# Tuning a helical minibinder against a Nocardia PIN domain

The starting design is a 66-residue minibinder that lays two helices against a mostly helical surface of its target, a PIN domain-containing protein from Nocardia.

Target sequence: MIVLDTGALIGLEKGKPRCVGLLAEAVRRKTQIVVPATVLAQAWRNDPRQHPIRRLLKTDTVTTVVLDETAATAIGAVLAASGTADVVDAHVIVVARALRADRVVTADPDDLTALDPAVRLVVV

Starting binder sequence: MSRVERLREFHDRSFYEADEYLDRRLERAKREDSELAEAIQEALIELWIAYVYISVAINALEEAEQ

Folding the sequences together gives this model.
């Protein structure tokens, strides 16, 4: 199971080789892929060039996870403990912890490491 | 319009049209013909994989033209 941050979705949209290779292999191997709904909200602009993202989300091994009250309070705790303010990055961490994800796929590992030094990352 | 720009437009349109058609047929096939549904699901996966890799190649061609 892998969790995607915003940079992973944007990298897919832009055709970045690392993003494309990782996500195509994950889909081919039927790896469970999780997209936090806040990540999708940050990335989605209803642009025709985003059709690869739309198809990815319709894949049966890809799940979008909502921001509910339990996640929202966990996000607040992460932000308080880290002294930071990025709700979307904190949601990625909260989702990865709750689902015991193997990796978070990110284009910007420093932001996530600041929230959780123990998080296991794949950098794209 | 450059040749690479024409290739990108054709690539994007072809993917969008095939994906939409197959997606609608998949929903019907899931109810009526499990063997057909399986074939369409595999086709959609391979279409997406080809699309994202060809997008990488088109980006490289554009970069080479600069």
């Amino acid at each position: 199971m892998i969790v995607l941050d915003t940079g992973a979705l944007i990298g897919l949209e832009k055709g970045k080789p690392r993003c494309v290779g990782l996500l195509a292999e994950a889909v081919r191997r039927k790896t469970q892929i999780v997209v936090p709904a806040t990540v999708l909200a940050q990335a989605w602009r209803n642009d025709p060039r985003q059709h690869p993202i739309r198809r990815l989300l319709k894949t049966d091994t890809v799940t979008t996870v909502v921001l509910d009250e339990t996640a929202a309070t966990a996000i607040g705790a992460v932000l308080a403990a880290s002294g930071t303010a990025d709700v979307v990055d904190a949601h990625v961490i909260v989702v990865a912890r709750a689902l015991r994800a193997d990796r978070v796929v990110t284009a910007d590992p420093d932001d996530l490491t600041a929230l959780d030094p123990a998080v296991r990352l794949v950098v794209v | 319009m450059s040749r690479v720009e024409r290739l990108r437009e054709f690539h994007d349109r072809s993917f969008y049209e095939a994906d939409e058609y197959l997606d609608r047929r998949l929903e019907r096939a899931k109810r009526e013909d499990s063997e057909l549904a399986e074939a369409i699901q595999e086709a959609l996966i391979e279409l997406w994989i080809a699309y994202v890799y060809i997008s990488v190649a088109i980006n490289a061609l554009e970069e080479a033209e600069q």

On the binder's first helix, F15 and Y16 rest against target H51, while D19 and D23 form salt bridges with target R55, and D23 also reaches target K58. On the second helix, W48 sits among target L12, L23, A24, V27, R55 and L56. Binder I45, I49, V52, Y53 and V56 extend this largely nonpolar face along the target.

Every structure and every effect on binding here is computed, not measured. Each step mutates the working design, meaning the best binder so far, and is compared with it.

## Step 1: Y53V

Problem: Is Y53V predicted to reduce binding to the target?

Solution: Yes, it reduces predicted binding sharply. On the second helix, Y53 covers target V20, G21 and A24, small residues that leave room for an aromatic ring. Valine may be too short to cover them, but the variant cannot be placed reliably, so its contacts are unknown. Y53 stays.

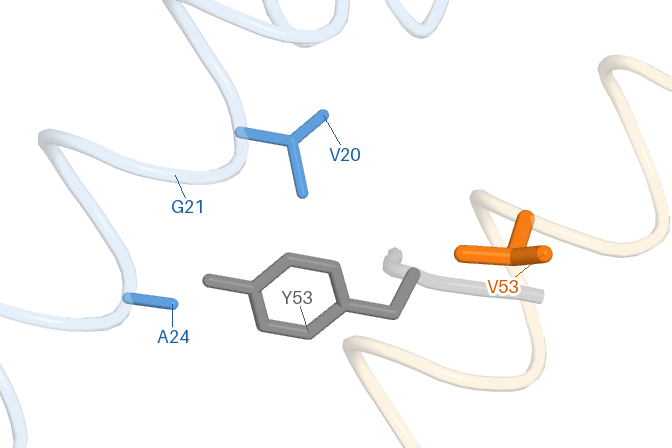
Y53V beside target V20, G21 and A24, with the old side chain in gray, the new one in orange and target residues in blue. Throughout, dashed lines are the polar contacts of just the one model drawn; the text counts only contacts that most of the models share.

## Step 2: Y16I

Problem: Is Y16I expected to increase the binder's affinity for the target?

Solution: Yes, an increase is expected. Isoleucine touches target H51 from the first helix, as tyrosine does. Binder D19 now also lies against H51, while binder V56 loses target G15. The smaller side chain may let the helix settle around the histidine more comfortably. Y16I joins the working design.

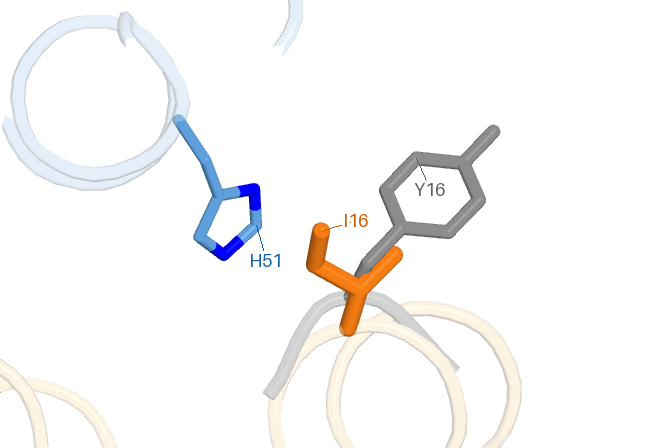
Y16I next to target H51.

## Step 3: D19Y

Problem: Is the D19Y variant predicted to be a poorer binder than the working design?

Solution: Yes, it is modelled as a much poorer binder. Tyrosine leans on target R55 but gives up the aspartate's salt bridge to it and the contact with target H51. Binder L44, W48 and Y53 also lose contacts, suggesting that lost charge and added bulk unsettle both helices. D19 stays.

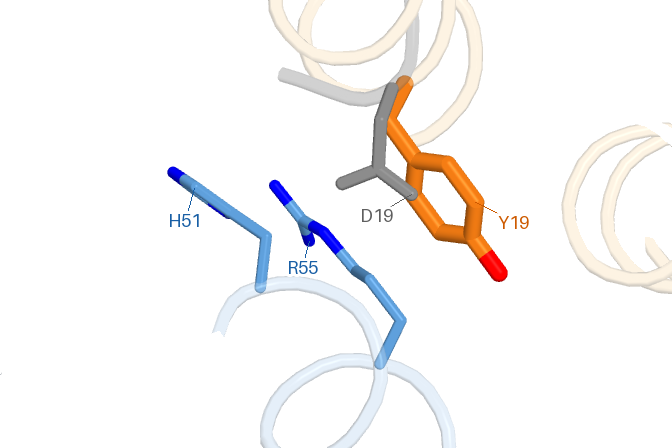
D19Y with target H51 and R55.

## Step 4: Q41K

Problem: Evaluate how Q41K affects this binder compared with the working design.

Solution: It probably outperforms the working design. Q41, on the second helix, only grazes target D60, whereas lysine forms a salt bridge with that loop residue. Pairing opposite charges is the likely benefit, and binder D19 also gains a hydrogen bond to target H51. The working design now carries Y16I and Q41K.

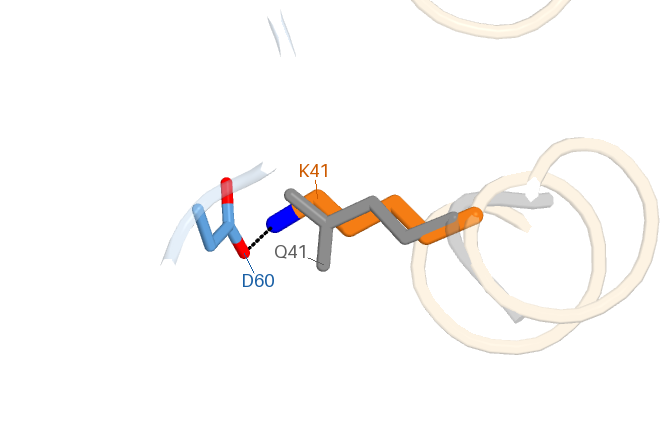
Q41K beside target D60.

## Step 5: E46R and Y53R

Problem: Do E46R and Y53R together do anything to binding at all?

Solution: Yes, they are predicted to weaken it. Binder E46 has no stable partner in the working design, and arginine there puts a positive charge near target R28. R53 abandons the tyrosine's contacts with target V20, G21 and A24. Repulsion and lost packing may both contribute, but their shares cannot be separated. Neither mutation is kept.

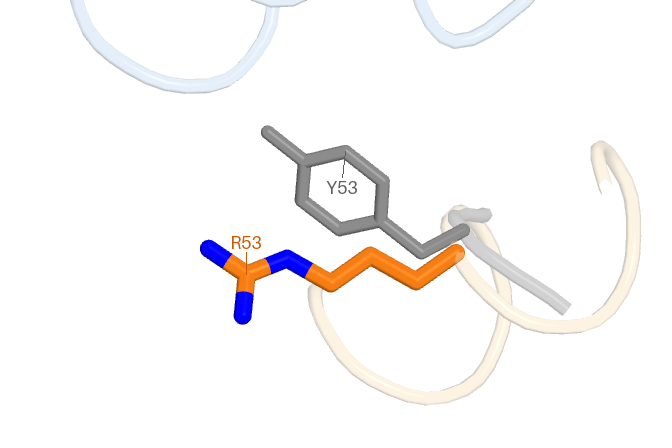
Y53R with the old binder overlaid on the new pose, where no target residue is near enough to be drawn.

## Step 6: D19P

Problem: Does D19P reduce modelled binding to the target?

Solution: Yes, modelled binding falls. Binder D19 hydrogen-bonds to target H51 and pairs with target R55, while proline merely brushes R55. Losing those polar links is a likely cause, and proline, which lacks a backbone amide hydrogen, may also strain the first helix. The working design is unchanged.

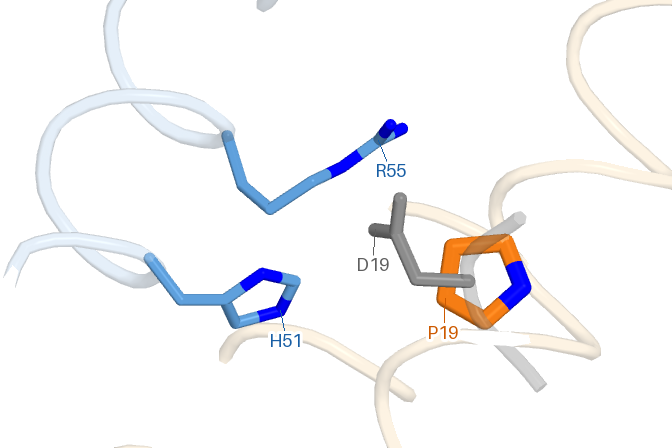
D19P near target H51 and R55.

## Step 7: K41G

Problem: Is K41G expected to increase affinity for the target?

Solution: No; a decrease is expected. Glycine has no side chain to reach target D60, so the salt bridge disappears, and its flexibility may also loosen the second helix. Binder F15 loses its contact with target H51 as well. The result supports the value of the charge pair, and K41 stays.

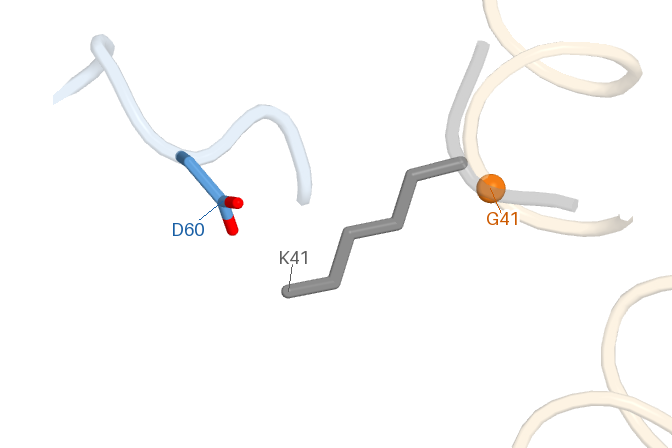
K41G with target D60.

## Step 8: W48T

Problem: Is the W48T variant a poorer binder than the working design?

Solution: No, it is predicted to be about equivalent. Tryptophan fills a broad, mostly nonpolar site and hydrogen-bonds to the backbone of target P52, while threonine touches only target P52 and R55. The binder shifts, however: its R8 meets target R49, its K30 pairs with target D60, and its E38 pairs with target K30. These new contacts may offset the loss. With no clear gain, W48 stays.

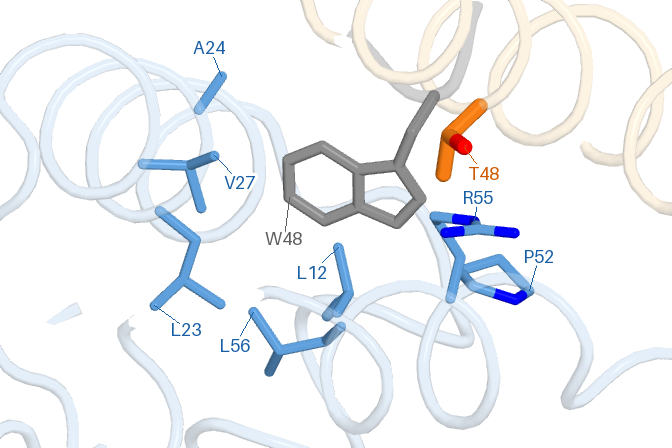
W48T among target L12, L23, A24, V27, P52, R55 and L56.

## Step 9: I49Q and V52M

Problem: Evaluate how I49Q with V52M compares with the working design.

Solution: The pair probably underperforms it. Glutamine keeps the contact with target A24 and hydrogen-bonds to its backbone, but loses target R28. Methionine adds target A24 and P52 to the valine's partners, target L12 and V20. Meanwhile binder W48 loses target L12, which hints at crowding along the second helix. Neither mutation can be blamed alone, and both are dropped.

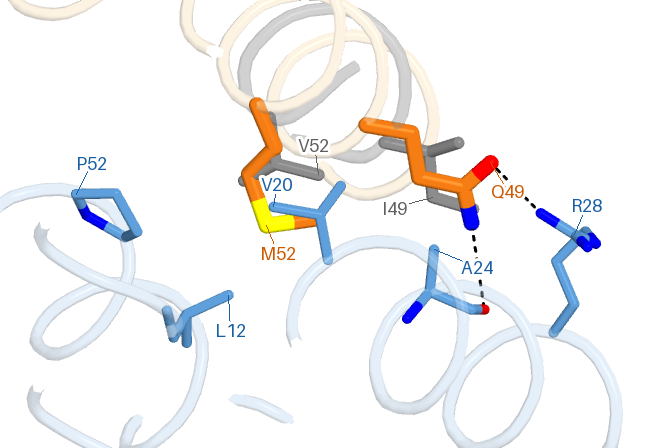
I49Q and V52M with target L12, V20, A24, R28 and P52.

## Step 10: D19L

Problem: Does D19L do anything to binding at all?

Solution: Yes, it weakens computed binding. Leucine lies against target R55 but cannot replace the salt bridge to it or the hydrogen bond to target H51. Since leucine suits a helix well, the common thread with tyrosine and proline appears to be the missing carboxylate. D19 is retained.

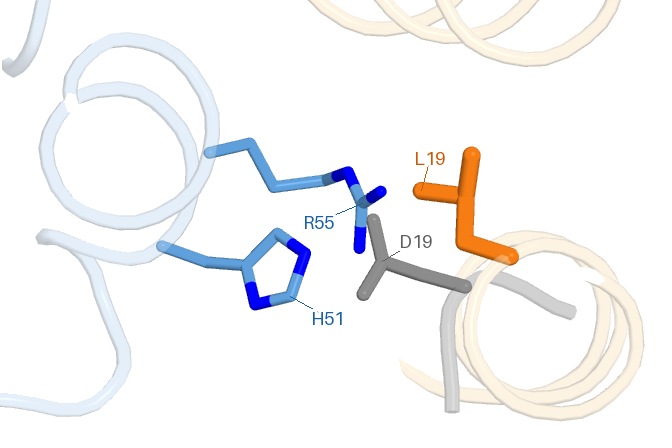
D19L beside target H51 and R55.

## Step 11: V52E

Problem: Does V52E reduce binding to the target?

Solution: Yes, a reduction is predicted. Glutamate keeps the valine's contacts with target L12 and V20 and also reaches target P52. All of these side chains are nonpolar, so the acid probably pays for shedding water without finding a positive partner. V52 stays.

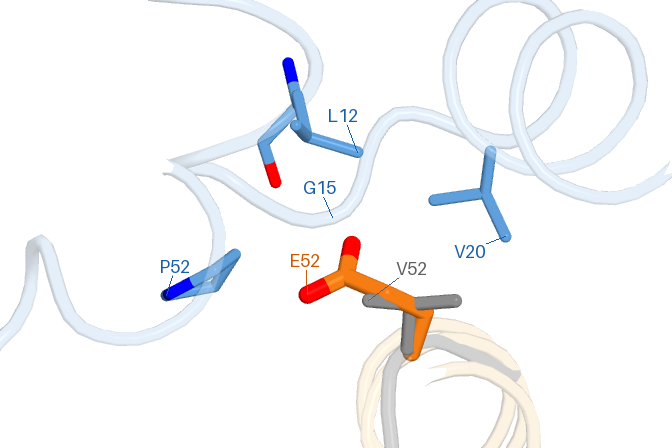
V52E among target L12, G15, V20 and P52.

## Step 12: W48F and V52L

Problem: Are W48F and V52L together expected to increase affinity?

Solution: No; essentially no change is expected. Phenylalanine keeps target P52, R55 and L56, but loses the tryptophan's backbone hydrogen bond and its reach to target L12, L23, A24 and V27. Leucine holds target L12 and V20 and adds P52. The larger residue at one site might compensate for the smaller at the other, though neither is tested alone. Neither is carried forward.

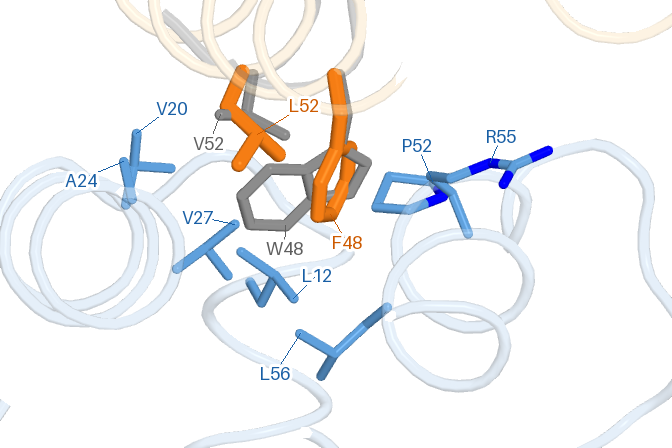
W48F and V52L with target L12, V20, A24, V27, P52, R55 and L56.

## Step 13: K41E

Problem: Is the K41E variant a poorer binder than the working design?

Solution: Yes, it is predicted to be poorer. The salt bridge with target D60 gives way to neighboring negative charges, which presumably repel. Lysine has now fared better here than glutamine, glycine and glutamate, pointing to a preference for positive charge. K41 stays.

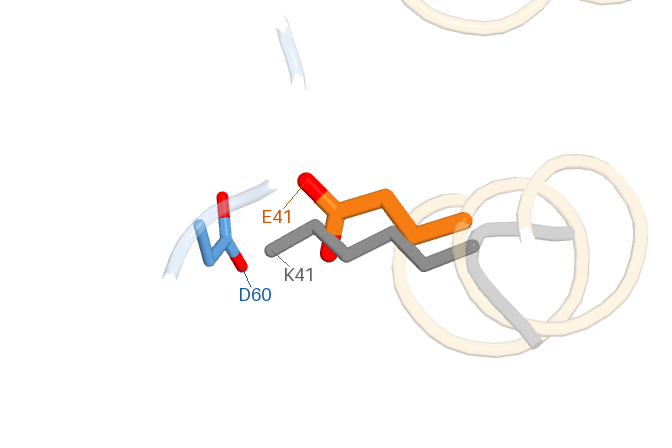
K41E next to target D60.

## Step 14: I45M

Problem: Evaluate how I45M affects this binder compared with the working design.

Solution: It probably matches the working design. Methionine rests on target V27 just as isoleucine does, and the other contacts are unchanged. A flexible nonpolar chain of similar size seems to serve equally well at this point on the second helix. I45 is kept.

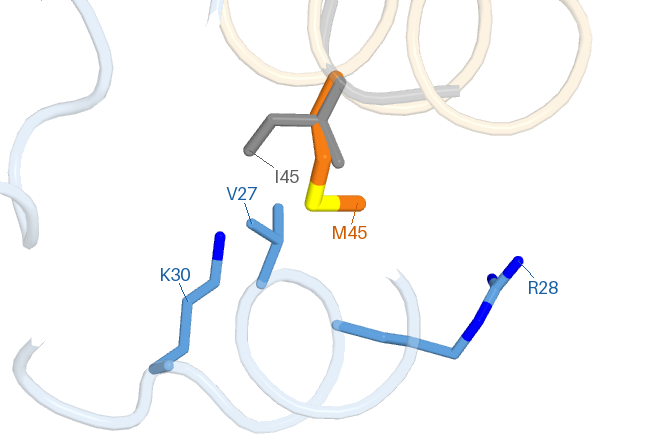
I45M near target V27, R28 and K30.

## Step 15: I45Y

Problem: Does I45Y do anything to binding at all?

Solution: Yes, it is predicted to weaken it greatly. Tyrosine still touches target V27, but binder E42 loses its salt bridge to target K30, and target H51 loses its packing with binder F15 and its hydrogen bond with binder D19. The rigid ring may fit less easily than isoleucine or methionine, though the contacts do not fully explain so large a drop. I45 stays.

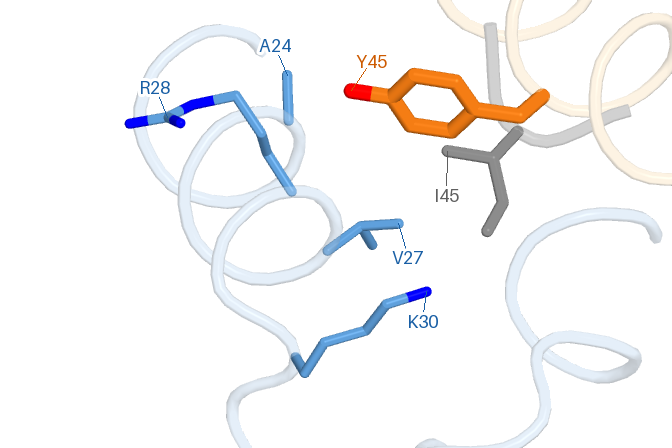
I45Y with target A24, V27, R28 and K30.

## Step 16: D12L and F15Y

Problem: Do D12L and F15Y together reduce binding to the target?

Solution: No, they increase predicted binding. Binder D12 makes no lasting contact, whereas leucine there lies against target P48 and R49. Y15 keeps the phenylalanine's contact with target H51 and adds target P52. Binder I16 now reaches target P48, and binder E20 meets H51. Broader packing by the first helix probably explains the gain, with the credit belonging to the pair. Both join the working design.

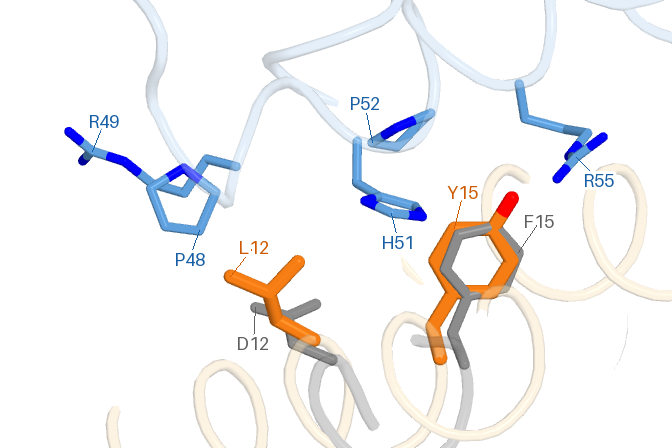
D12L and F15Y with target P48, R49, H51, P52 and R55.

## Step 17: W48I

Problem: Is W48I expected to increase the binder's affinity?

Solution: No; a large decrease is expected. Of the tryptophan's many partners, isoleucine keeps only target P52, without the hydrogen bond. Binder I49, V52 and Y53 lose contacts too. Size alone cannot be the reason, since threonine is tolerated in step 8. That variant has a different first helix and shifts its pose, so it may compensate in a way this one cannot. W48 stays.

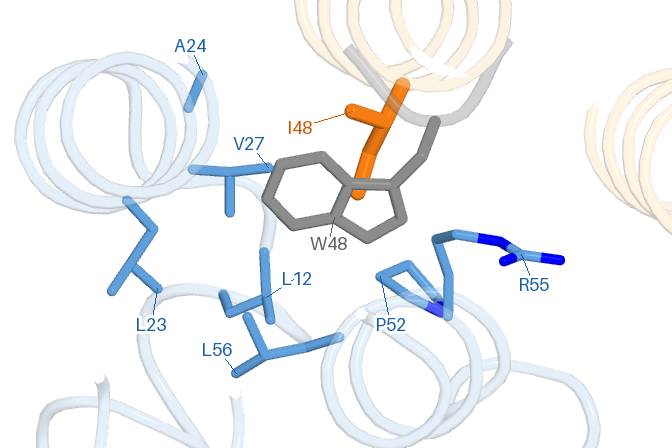
W48I among target L12, L23, A24, V27, P52, R55 and L56.

## Step 18: I49D and Y53I

Problem: Is the variant with I49D and Y53I a poorer binder than the working design?

Solution: Yes, it is computed to be far poorer. Aspartate trades packing against target A24 and R28 for a salt bridge with R28. I53 loses the tyrosine's hold on target V20, G21 and A24, and binder V56 loses target P17 and V20. The new charge pair apparently cannot repay so much lost packing, although the mutations' separate effects are unknown. Neither is kept.

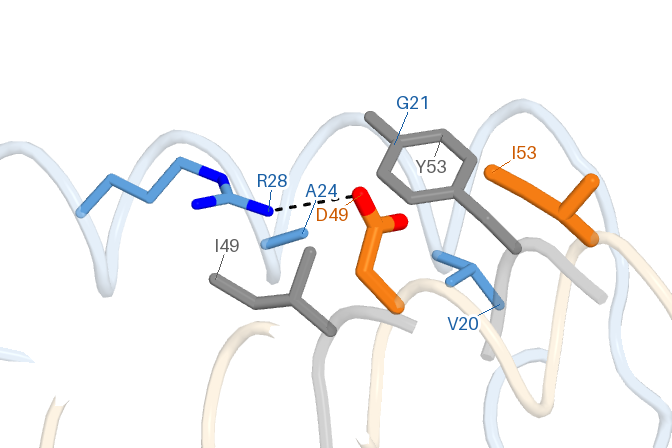
I49D and Y53I beside target V20, G21, A24 and R28.

## The final design

The best design overall carries D12L, F15Y, Y16I and Q41K. It is predicted to bind far better than the starting design, and its interface is modelled with confidence.

Final binder sequence: MSRVERLREFHLRSYIEADEYLDRRLERAKREDSELAEAIKEALIELWIAYVYISVAINALEEAEQ

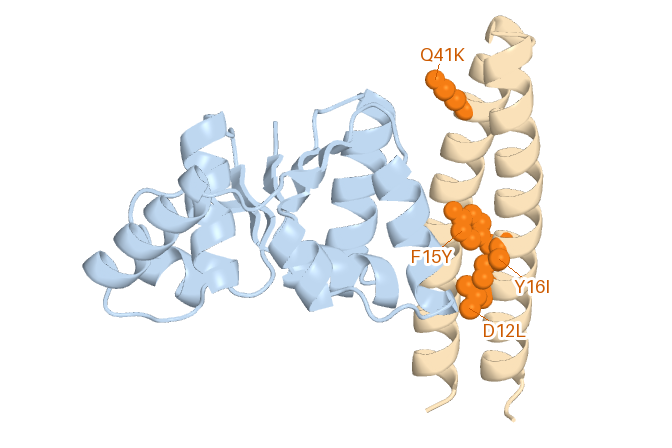
The whole final complex, with the target in pale blue, the binder in pale orange and the side chains that differ from the start as orange spheres.

## What this target wants from a binder

On the first helix, the predictions favor L12 together with Y15, plus I16, to cover target P48, R49, H51 and P52. They also favor aspartate at binder position 19, which links target H51 and R55 and outperforms tyrosine, proline and leucine. Binder D23 adds salt bridges to target R55 and K58, though it is never varied.

On the second helix, they favor lysine at position 41 opposite target D60, and isoleucine or methionine at 45. Binder W48 makes the widest set of contacts, yet threonine, or phenylalanine paired with V52L, can match it in an earlier working design. Further along, nonpolar I49 and V52 and aromatic Y53 suit the surface around target V20 and A24, and every variant lacking that tyrosine fares worse.

The predictions argue against glycine at binder position 41, an acid at 41 or 52, tyrosine at 45 and isoleucine at 48. They also discourage giving up the second helix's nonpolar packing for a new hydrogen bond or salt bridge.